Client: The target is a bacterial KTSC domain-containing protein.

Target sequence: MKPYKNISGKSGVIAYEIRERSIVVVFVGGDSYLYDYVRTGKREVEKMKELALQGWGLATYISMHVKDRYAQKIAG

Starting nanobody, numbered sequentially: QVQLVESGGGSVQPGESLRLSCQASGRISDFFAMAWYRQAPGKQRELVARIFNSGLINYGDSAWGRFTISRDNTRNTVYLQMTSLNVEDTAVYYCNGLEIRSDGTIIVDNYWGRGTQVTVSS

Predicted complex (target, then binder):
Amino acid sequence: MKPYKNISGKSGVIAYEIRERSIVVVFVGGDSYLYDYVRTGKREVEKMKELALQGWGLATYISMHVKDRYAQKIAG
Amino acid sequence: QVQLVESGGGSVQPGESLRLSCQASGRISDFFAMAWYRQAPGKQRELVARIFNSGLINYGDSAWGRFTISRDNTRNTVYLQMTSLNVEDTAVYYCNGLEIRSDGTIIVDNYWGRGTQVTVSS
Repeated sequence: MKPYKNISGKSGVIAYEIRERSIVVVFVGGDSYLYDYVRTGKREVEKMKELALQGWGLATYISMHVKDRYAQKIAG
Repeated sequence: QVQLVESGGGSVQPGESLRLSCQASGRISDFFAMAWYRQAPGKQRELVARIFNSGLINYGDSAWGRFTISRDNTRNTVYLQMTSLNVEDTAVYYCNGLEIRSDGTIIVDNYWGRGTQVTVSS
């Protein structure tokens, strides 16, 4: 689990974990989600990994392009 | 069950400095992040500063250039050094601890202190 840099200072994303075929994203407030190749899509997951490493644009990308297509909601 | 206790609040004049402390009942190195929030009367609670276990620091808009978050793992304490205080910094300041456990699943827990009052008045 790695801290999200939050370069904008305004993101609701606090942490992420990159896995071979998935990414976990943790939001402020404690909600977390698993996004994988099957439910979310390979292109979307790989883009999310890139944005997570860059530290900006991840929350916007999820909101606009991924929406509710997570594999698992992890209760916080 | 981890408890967080803030201290160091009080009344000061504009331009003065104050140091807040947050003592944890457990090891602060077990937290993924620790933070200071504040809430002024009639306003929403806002982030002041956050320090991650990694050493990464985020500052809220109100804290830039004036406030510094730091930690002492041996004393299980997180600090907020506040300088150049003004009347708009009057608020209750809350300590927060974020625990993330990743052992077959992800569990996220937030811990909150009861807060300490900071009052800046001329």

Consultant: All structures and all effects of replacements discussed here come from computational prediction, not from measurement.

Client: What does the first trial, R50→I in the nanobody's CDR2, do?

Consultant: It underperforms the starting design in silico. Neither version is placed reliably on the target, so there are no contacts to explain the difference. The starting design remains the template, the best so far, on which the next replacement is made.

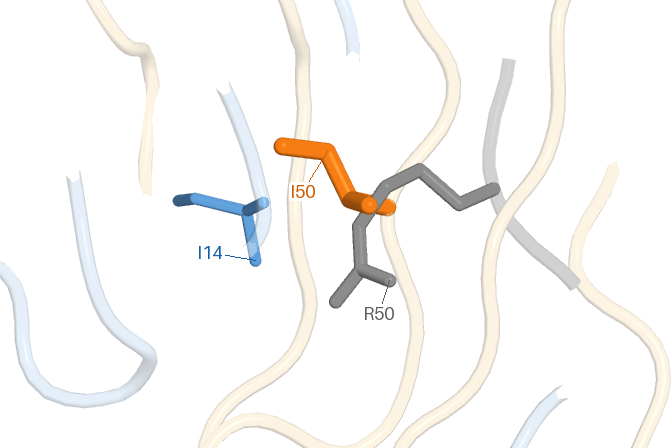
R50→I near target I14, with the old side chain gray, the new one orange and target residues blue. These views use one predicted model apiece and draw its polar contacts as dashes; the text goes by what most predictions agree on, which may be fewer bonds.

Client: What about N110→I in CDR3?

Consultant: Predicted binding is greatly improved. The previously uncertain complex now has a defined arrangement, with I110 against target G29 and G30. Glycines leave the backbone exposed, and a nonpolar side chain may cover that surface better than asparagine, whose amide needs hydrogen-bond partners. This becomes the template.

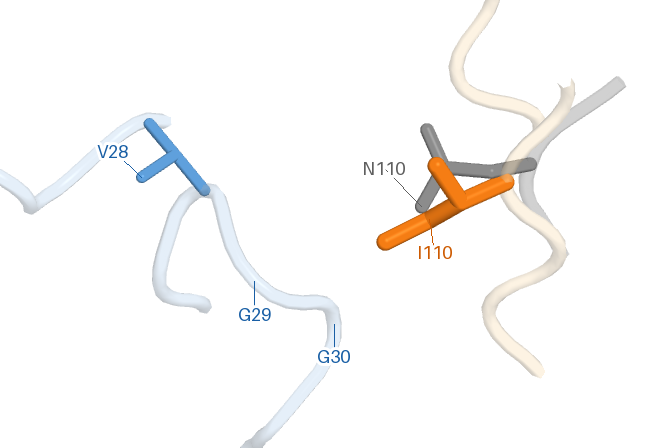
N110→I with target V28, G29 and G30.

Client: And F52→V in CDR2?

Consultant: Predicted binding is essentially unchanged. F52 rests on target P3 and I14, whereas valine only grazes P3. Binder L56 also leaves P3, but binder F32 gains target I14 and binder L98 gains target V28, perhaps compensating. The template keeps F52.

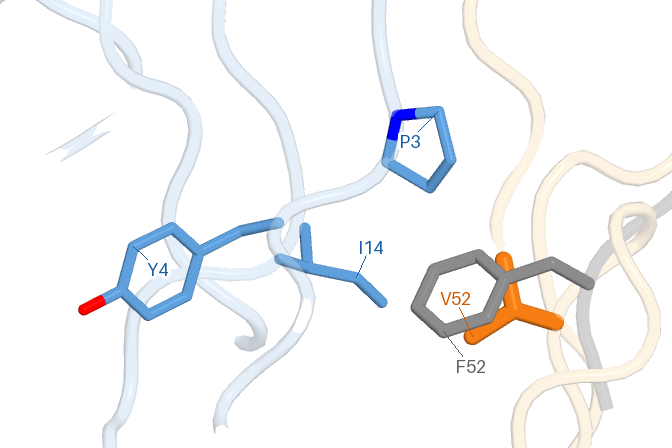
F52→V with target P3, Y4 and I14.

Client: How does F52→I compare?

Consultant: The predicted effect is neutral as well. Isoleucine preserves the contacts with target P3 and I14, and binder L56 picks up target K5. An aromatic ring seems dispensable here, though the template stays as it is.

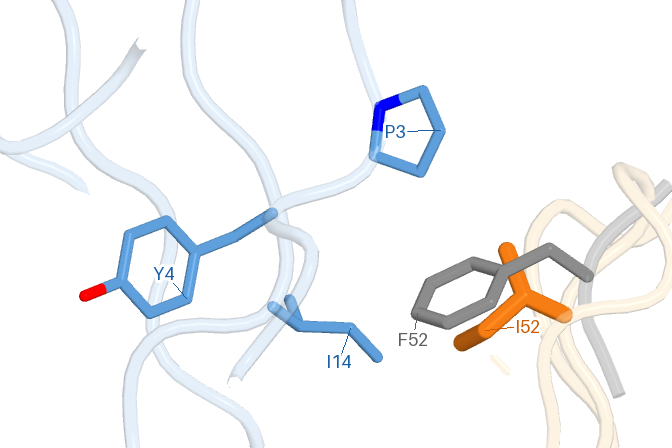
F52→I with target P3, Y4 and I14.

Client: What happens with I106→W in CDR3?

Consultant: It is computed to be unfavorable. Tryptophan retains isoleucine's contacts with target M1, V24 and I74, adding E17 and a backbone hydrogen bond to S32. Binder F32 also gains target I14. These extra contacts do not explain the decline, and I106 stays.

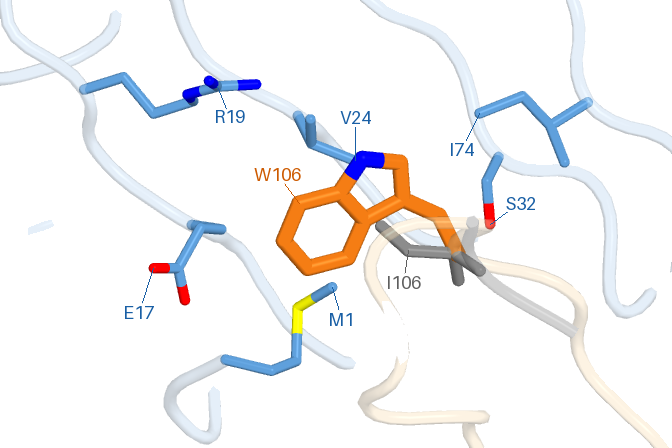
I106→W with target M1, E17, R19, V24, S32 and I74.

Client: And I106→M?

Consultant: This also underperforms the template in silico. Methionine touches the same target residues, M1, V24 and I74. Isoleucine's compact, branched shape may suit this patch better than either a flexible chain or a bulky ring, but the contacts alone cannot show that.

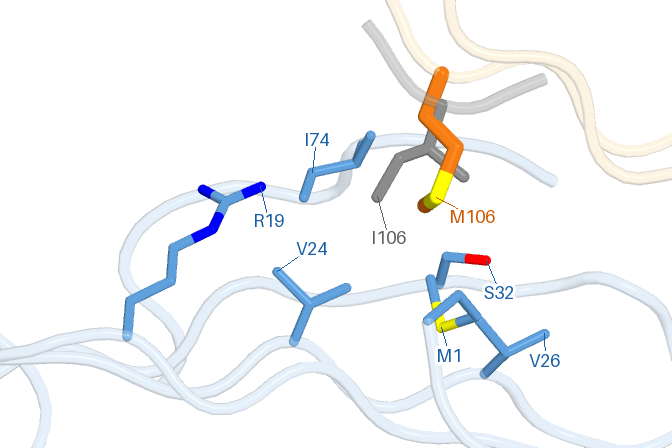
I106→M with target M1, R19, V24, V26, S32 and I74.

Client: What does I110→L do?

Consultant: The predicted effect is negative. Leucine still lies against target G29 and G30, but binder I106 loses target I74. Moving the side chain's branch point may alter how CDR3 sits, so the template retains isoleucine.

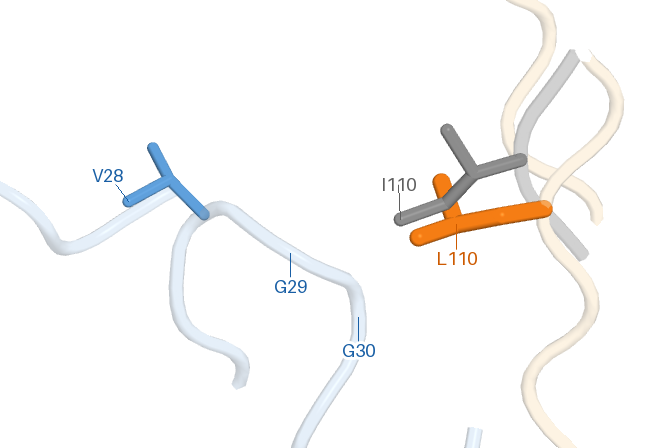
I110→L with target V28, G29 and G30.

Client: Moving to CDR1, what about F32→Y?

Consultant: Predicted binding is sharply reduced. F32 nestles against target M1, K2, P3 and A15, while the tyrosine variant has no dependable placement. Its added hydroxyl may be hard to accommodate in this largely nonpolar spot.

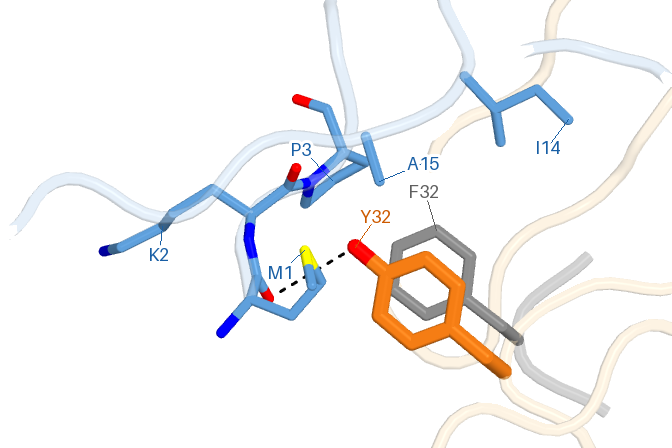
F32→Y with target M1, K2, P3, I14 and A15.

Client: And F32→L?

Consultant: It is computed to be strongly unfavorable too, and the complex again becomes uncertain. Leucine is nonpolar but lacks the broad, flat ring that spans target M1, K2, P3 and A15. Shape appears to matter as well as hydrophobicity, and F32 stays.

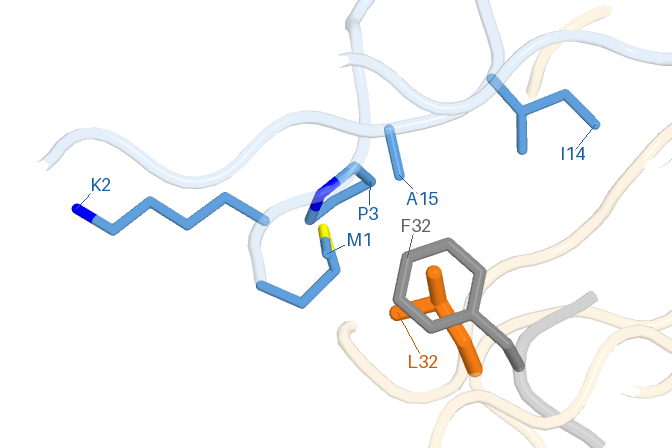
F32→L with target M1, K2, P3, I14 and A15.

Client: How does R50→L fare?

Consultant: It outperforms the template in silico and is carried forward. Both side chains touch target I14, a more natural partner for leucine than for charged arginine. The binder also shifts: its framework Y37 now meets target V28 and G29 and hydrogen-bonds to the G29 backbone. Meanwhile, binder F52 loses target I14, binder N58 its hydrogen bond to the target K5 backbone, and binder D61 its salt bridge with target K10.

The benefit may come from this repositioning. Isoleucine underperformed here before I110 was present, so either side-chain shape or the different template could separate the two results.

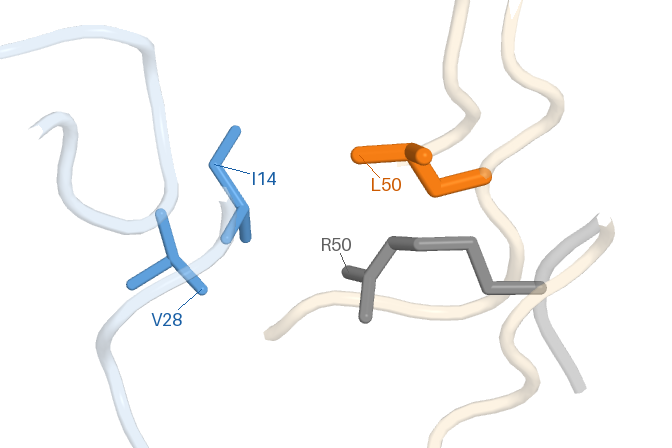
R50→L with target I14 and V28.

Client: What about V108→T in CDR3?

Consultant: The predicted effect is strongly negative. V108 sits against target S32, I74 and A75, and with threonine the binder can no longer be positioned with confidence. The two are similar in size, which points to the swap of a methyl for a hydroxyl in mostly nonpolar surroundings.

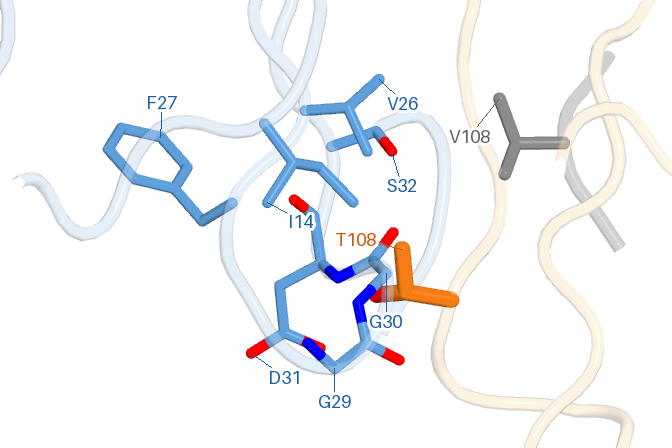
V108→T, with the variant laid onto the earlier design's pose, near target I14, V26, F27, G29, G30, D31 and S32.

Client: And N96→D, also in CDR3?

Consultant: It underperforms by a wide margin in silico. N96 hydrogen-bonds to the backbone of target G29, while the aspartate variant has no reliable arrangement. Asparagine can donate a hydrogen bond to a backbone carbonyl, and charged aspartate cannot, a plausible cause. The template keeps N96.

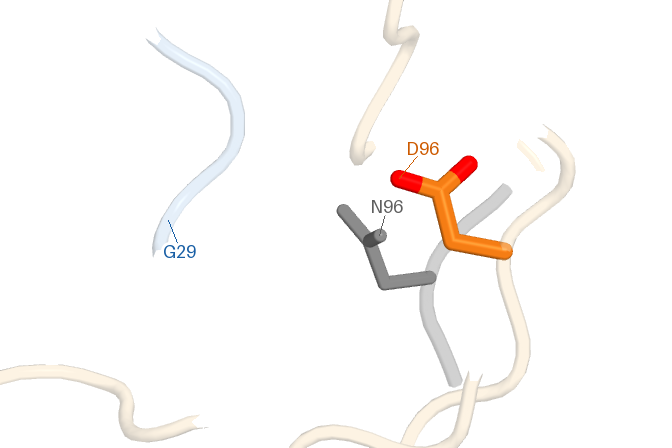
N96→D with target G29.

Client: What does T105→D do in that loop?

Consultant: Predicted binding stays about the same. T105 only brushes target R19, and aspartate makes no consistent target contact. A nearby opposite charge does not guarantee a salt bridge, and the replacement is not kept.

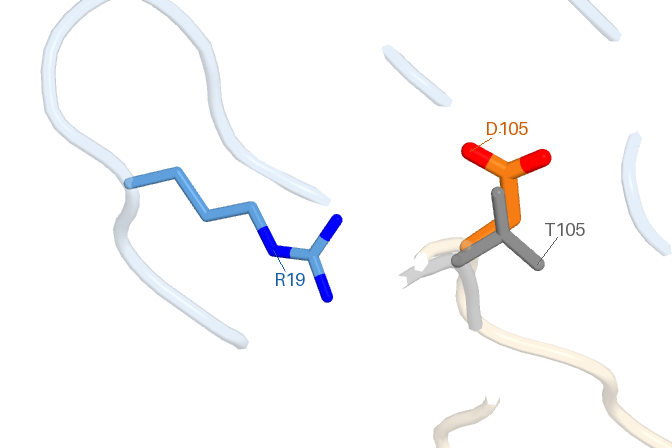
T105→D with target R19.

Client: And its neighbor, G104→P?

Consultant: It is computed to be roughly neutral. Proline preserves glycine's backbone hydrogen bond to target R19. Binder S102 gains a backbone bond to that arginine, and binder D61 regains its salt bridge with target K10, without net benefit. The loop seems to tolerate the stiffer residue, but the template retains glycine.

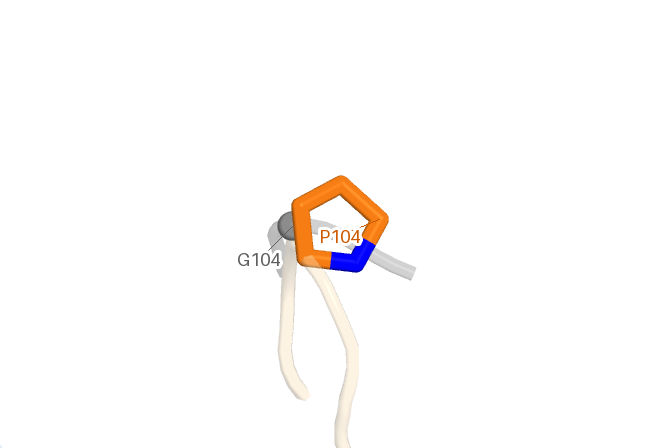
G104→P, with no target residue close enough to be drawn.

Client: What happens with F52→R?

Consultant: Predicted binding is greatly reduced. F52 touches target P3 in this template, and arginine leaves the binder's placement unresolved. Since valine and isoleucine were tolerated in an earlier template, the position may accept various nonpolar shapes but not a long, charged side chain.

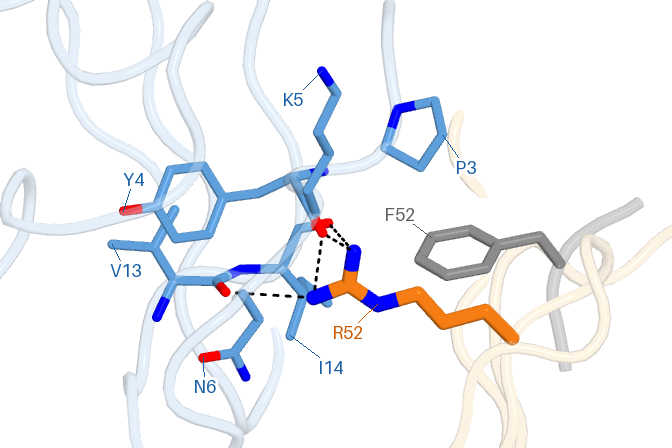
F52→R with target P3, Y4, K5, N6, V13 and I14.

Client: How about S102→T in CDR3?

Consultant: The predicted effect is positive. Serine hydrogen-bonds to target R19. Threonine has a backbone hydrogen bond to R19 and also rests against target M1 and E17. Its extra methyl probably adds packing while the residue stays small and polar. This is the new template.

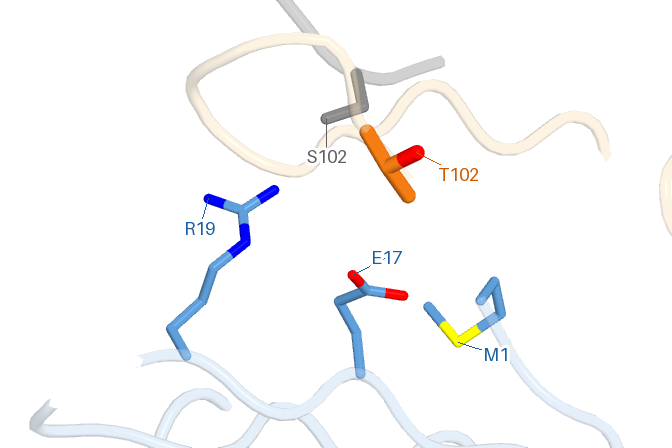
S102→T with target M1, E17 and R19.

Client: What does V108→T do on this template?

Consultant: Once more it is computed to be strongly unfavorable. Valine's contacts with target S32, I74 and A75 give way to an uncertain complex. The same result in two templates supports the inference that this site needs a nonpolar side chain.

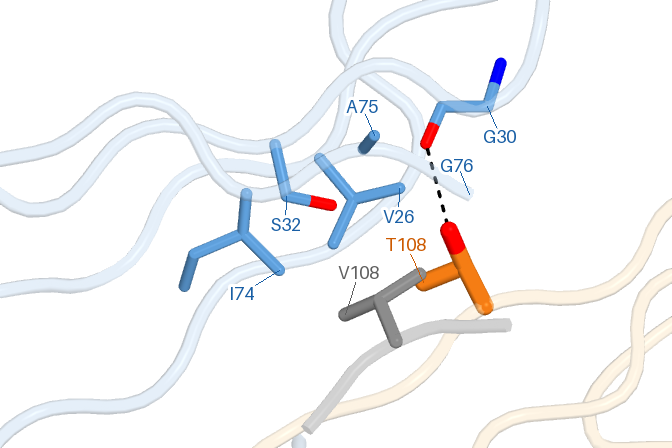
V108→T with target V26, G30, S32, I74, A75 and G76.

Client: And F32→M?

Consultant: It underperforms severely in silico. Phenylalanine covers target M1, P3 and A15 here, whereas methionine reaches only M1. Together with tyrosine and leucine, this suggests that the site calls for a flat ring with no polar addition. F32 stays.

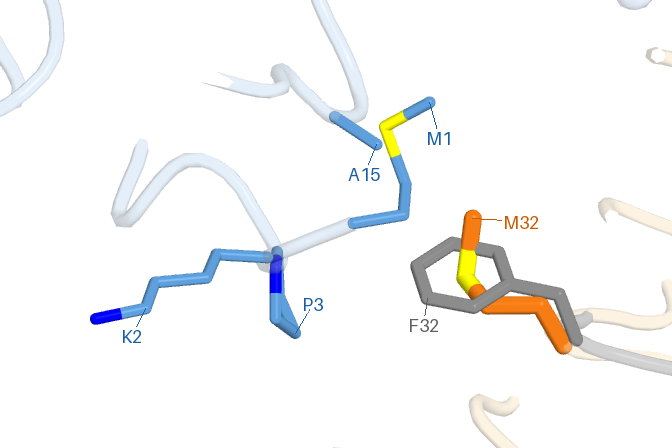
F32→M with target M1, K2, P3 and A15.

Client: What about T102→W?

Consultant: Predicted binding is much reduced. Tryptophan leans on target R19 but gives up threonine's contacts with target M1 and E17 and its backbone hydrogen bond to R19. Binder G104 loses its bond to R19 as well. The large ring probably displaces this part of the loop, so T102 is retained.

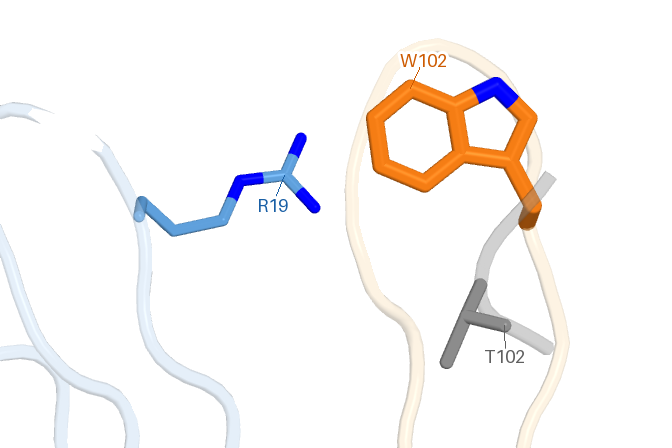
T102→W, with the old binder laid onto the new pose, near target R19.

Client: Which design is best overall?

Consultant: The one carrying R50→L/S102→T/N110→I. It far outperforms the starting nanobody in silico and has a confidently predicted interface.

Final sequence: QVQLVESGGGSVQPGESLRLSCQASGRISDFFAMAWYRQAPGKQRELVALIFNSGLINYGDSAWGRFTISRDNTRNTVYLQMTSLNVEDTAVYYCNGLEIRTDGTIIVDIYWGRGTQVTVSS

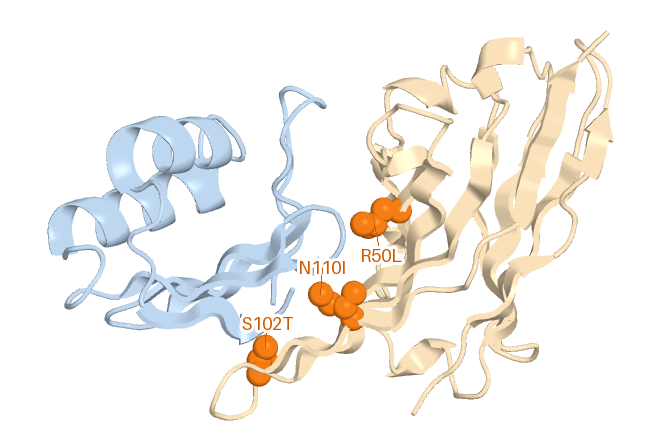
The final complex, with the target pale blue, the binder pale orange and the side chains that differ from the start as orange spheres.

Client: What does this target want from a binder?

Consultant: The predictions favor closely fitted nonpolar side chains, many of them in CDR3. Binder I110 covers target G30 and A75, V108 meets target S32, I74 and A75, and I106 lies against target E17, R19 and V24. Outside that loop, they favor phenylalanine at binder position 32 over target M1, P3 and A15, and leucine at 50 against target I14. Position 52, beside target P3, seems content with several nonpolar residues.

The favored polar contacts largely involve backbone atoms. Binder N96 and Y37 hydrogen-bond to the backbone of target G29, while the backbones of binder T102 and G104 bond to target R19, with threonine preferred at 102. Binder D61 pairs with target K10, but that salt bridge comes and goes without tracking the outcomes.

The predictions argue against a hydroxyl at binder position 32 or 108, a flexible aliphatic or methionine side chain at 32, arginine at 52, aspartate at 96 and tryptophan at 102 or 106. Even methionine at 106 or leucine at 110 is disfavored, so the shape of a side chain appears to count for more than how many residues it touches.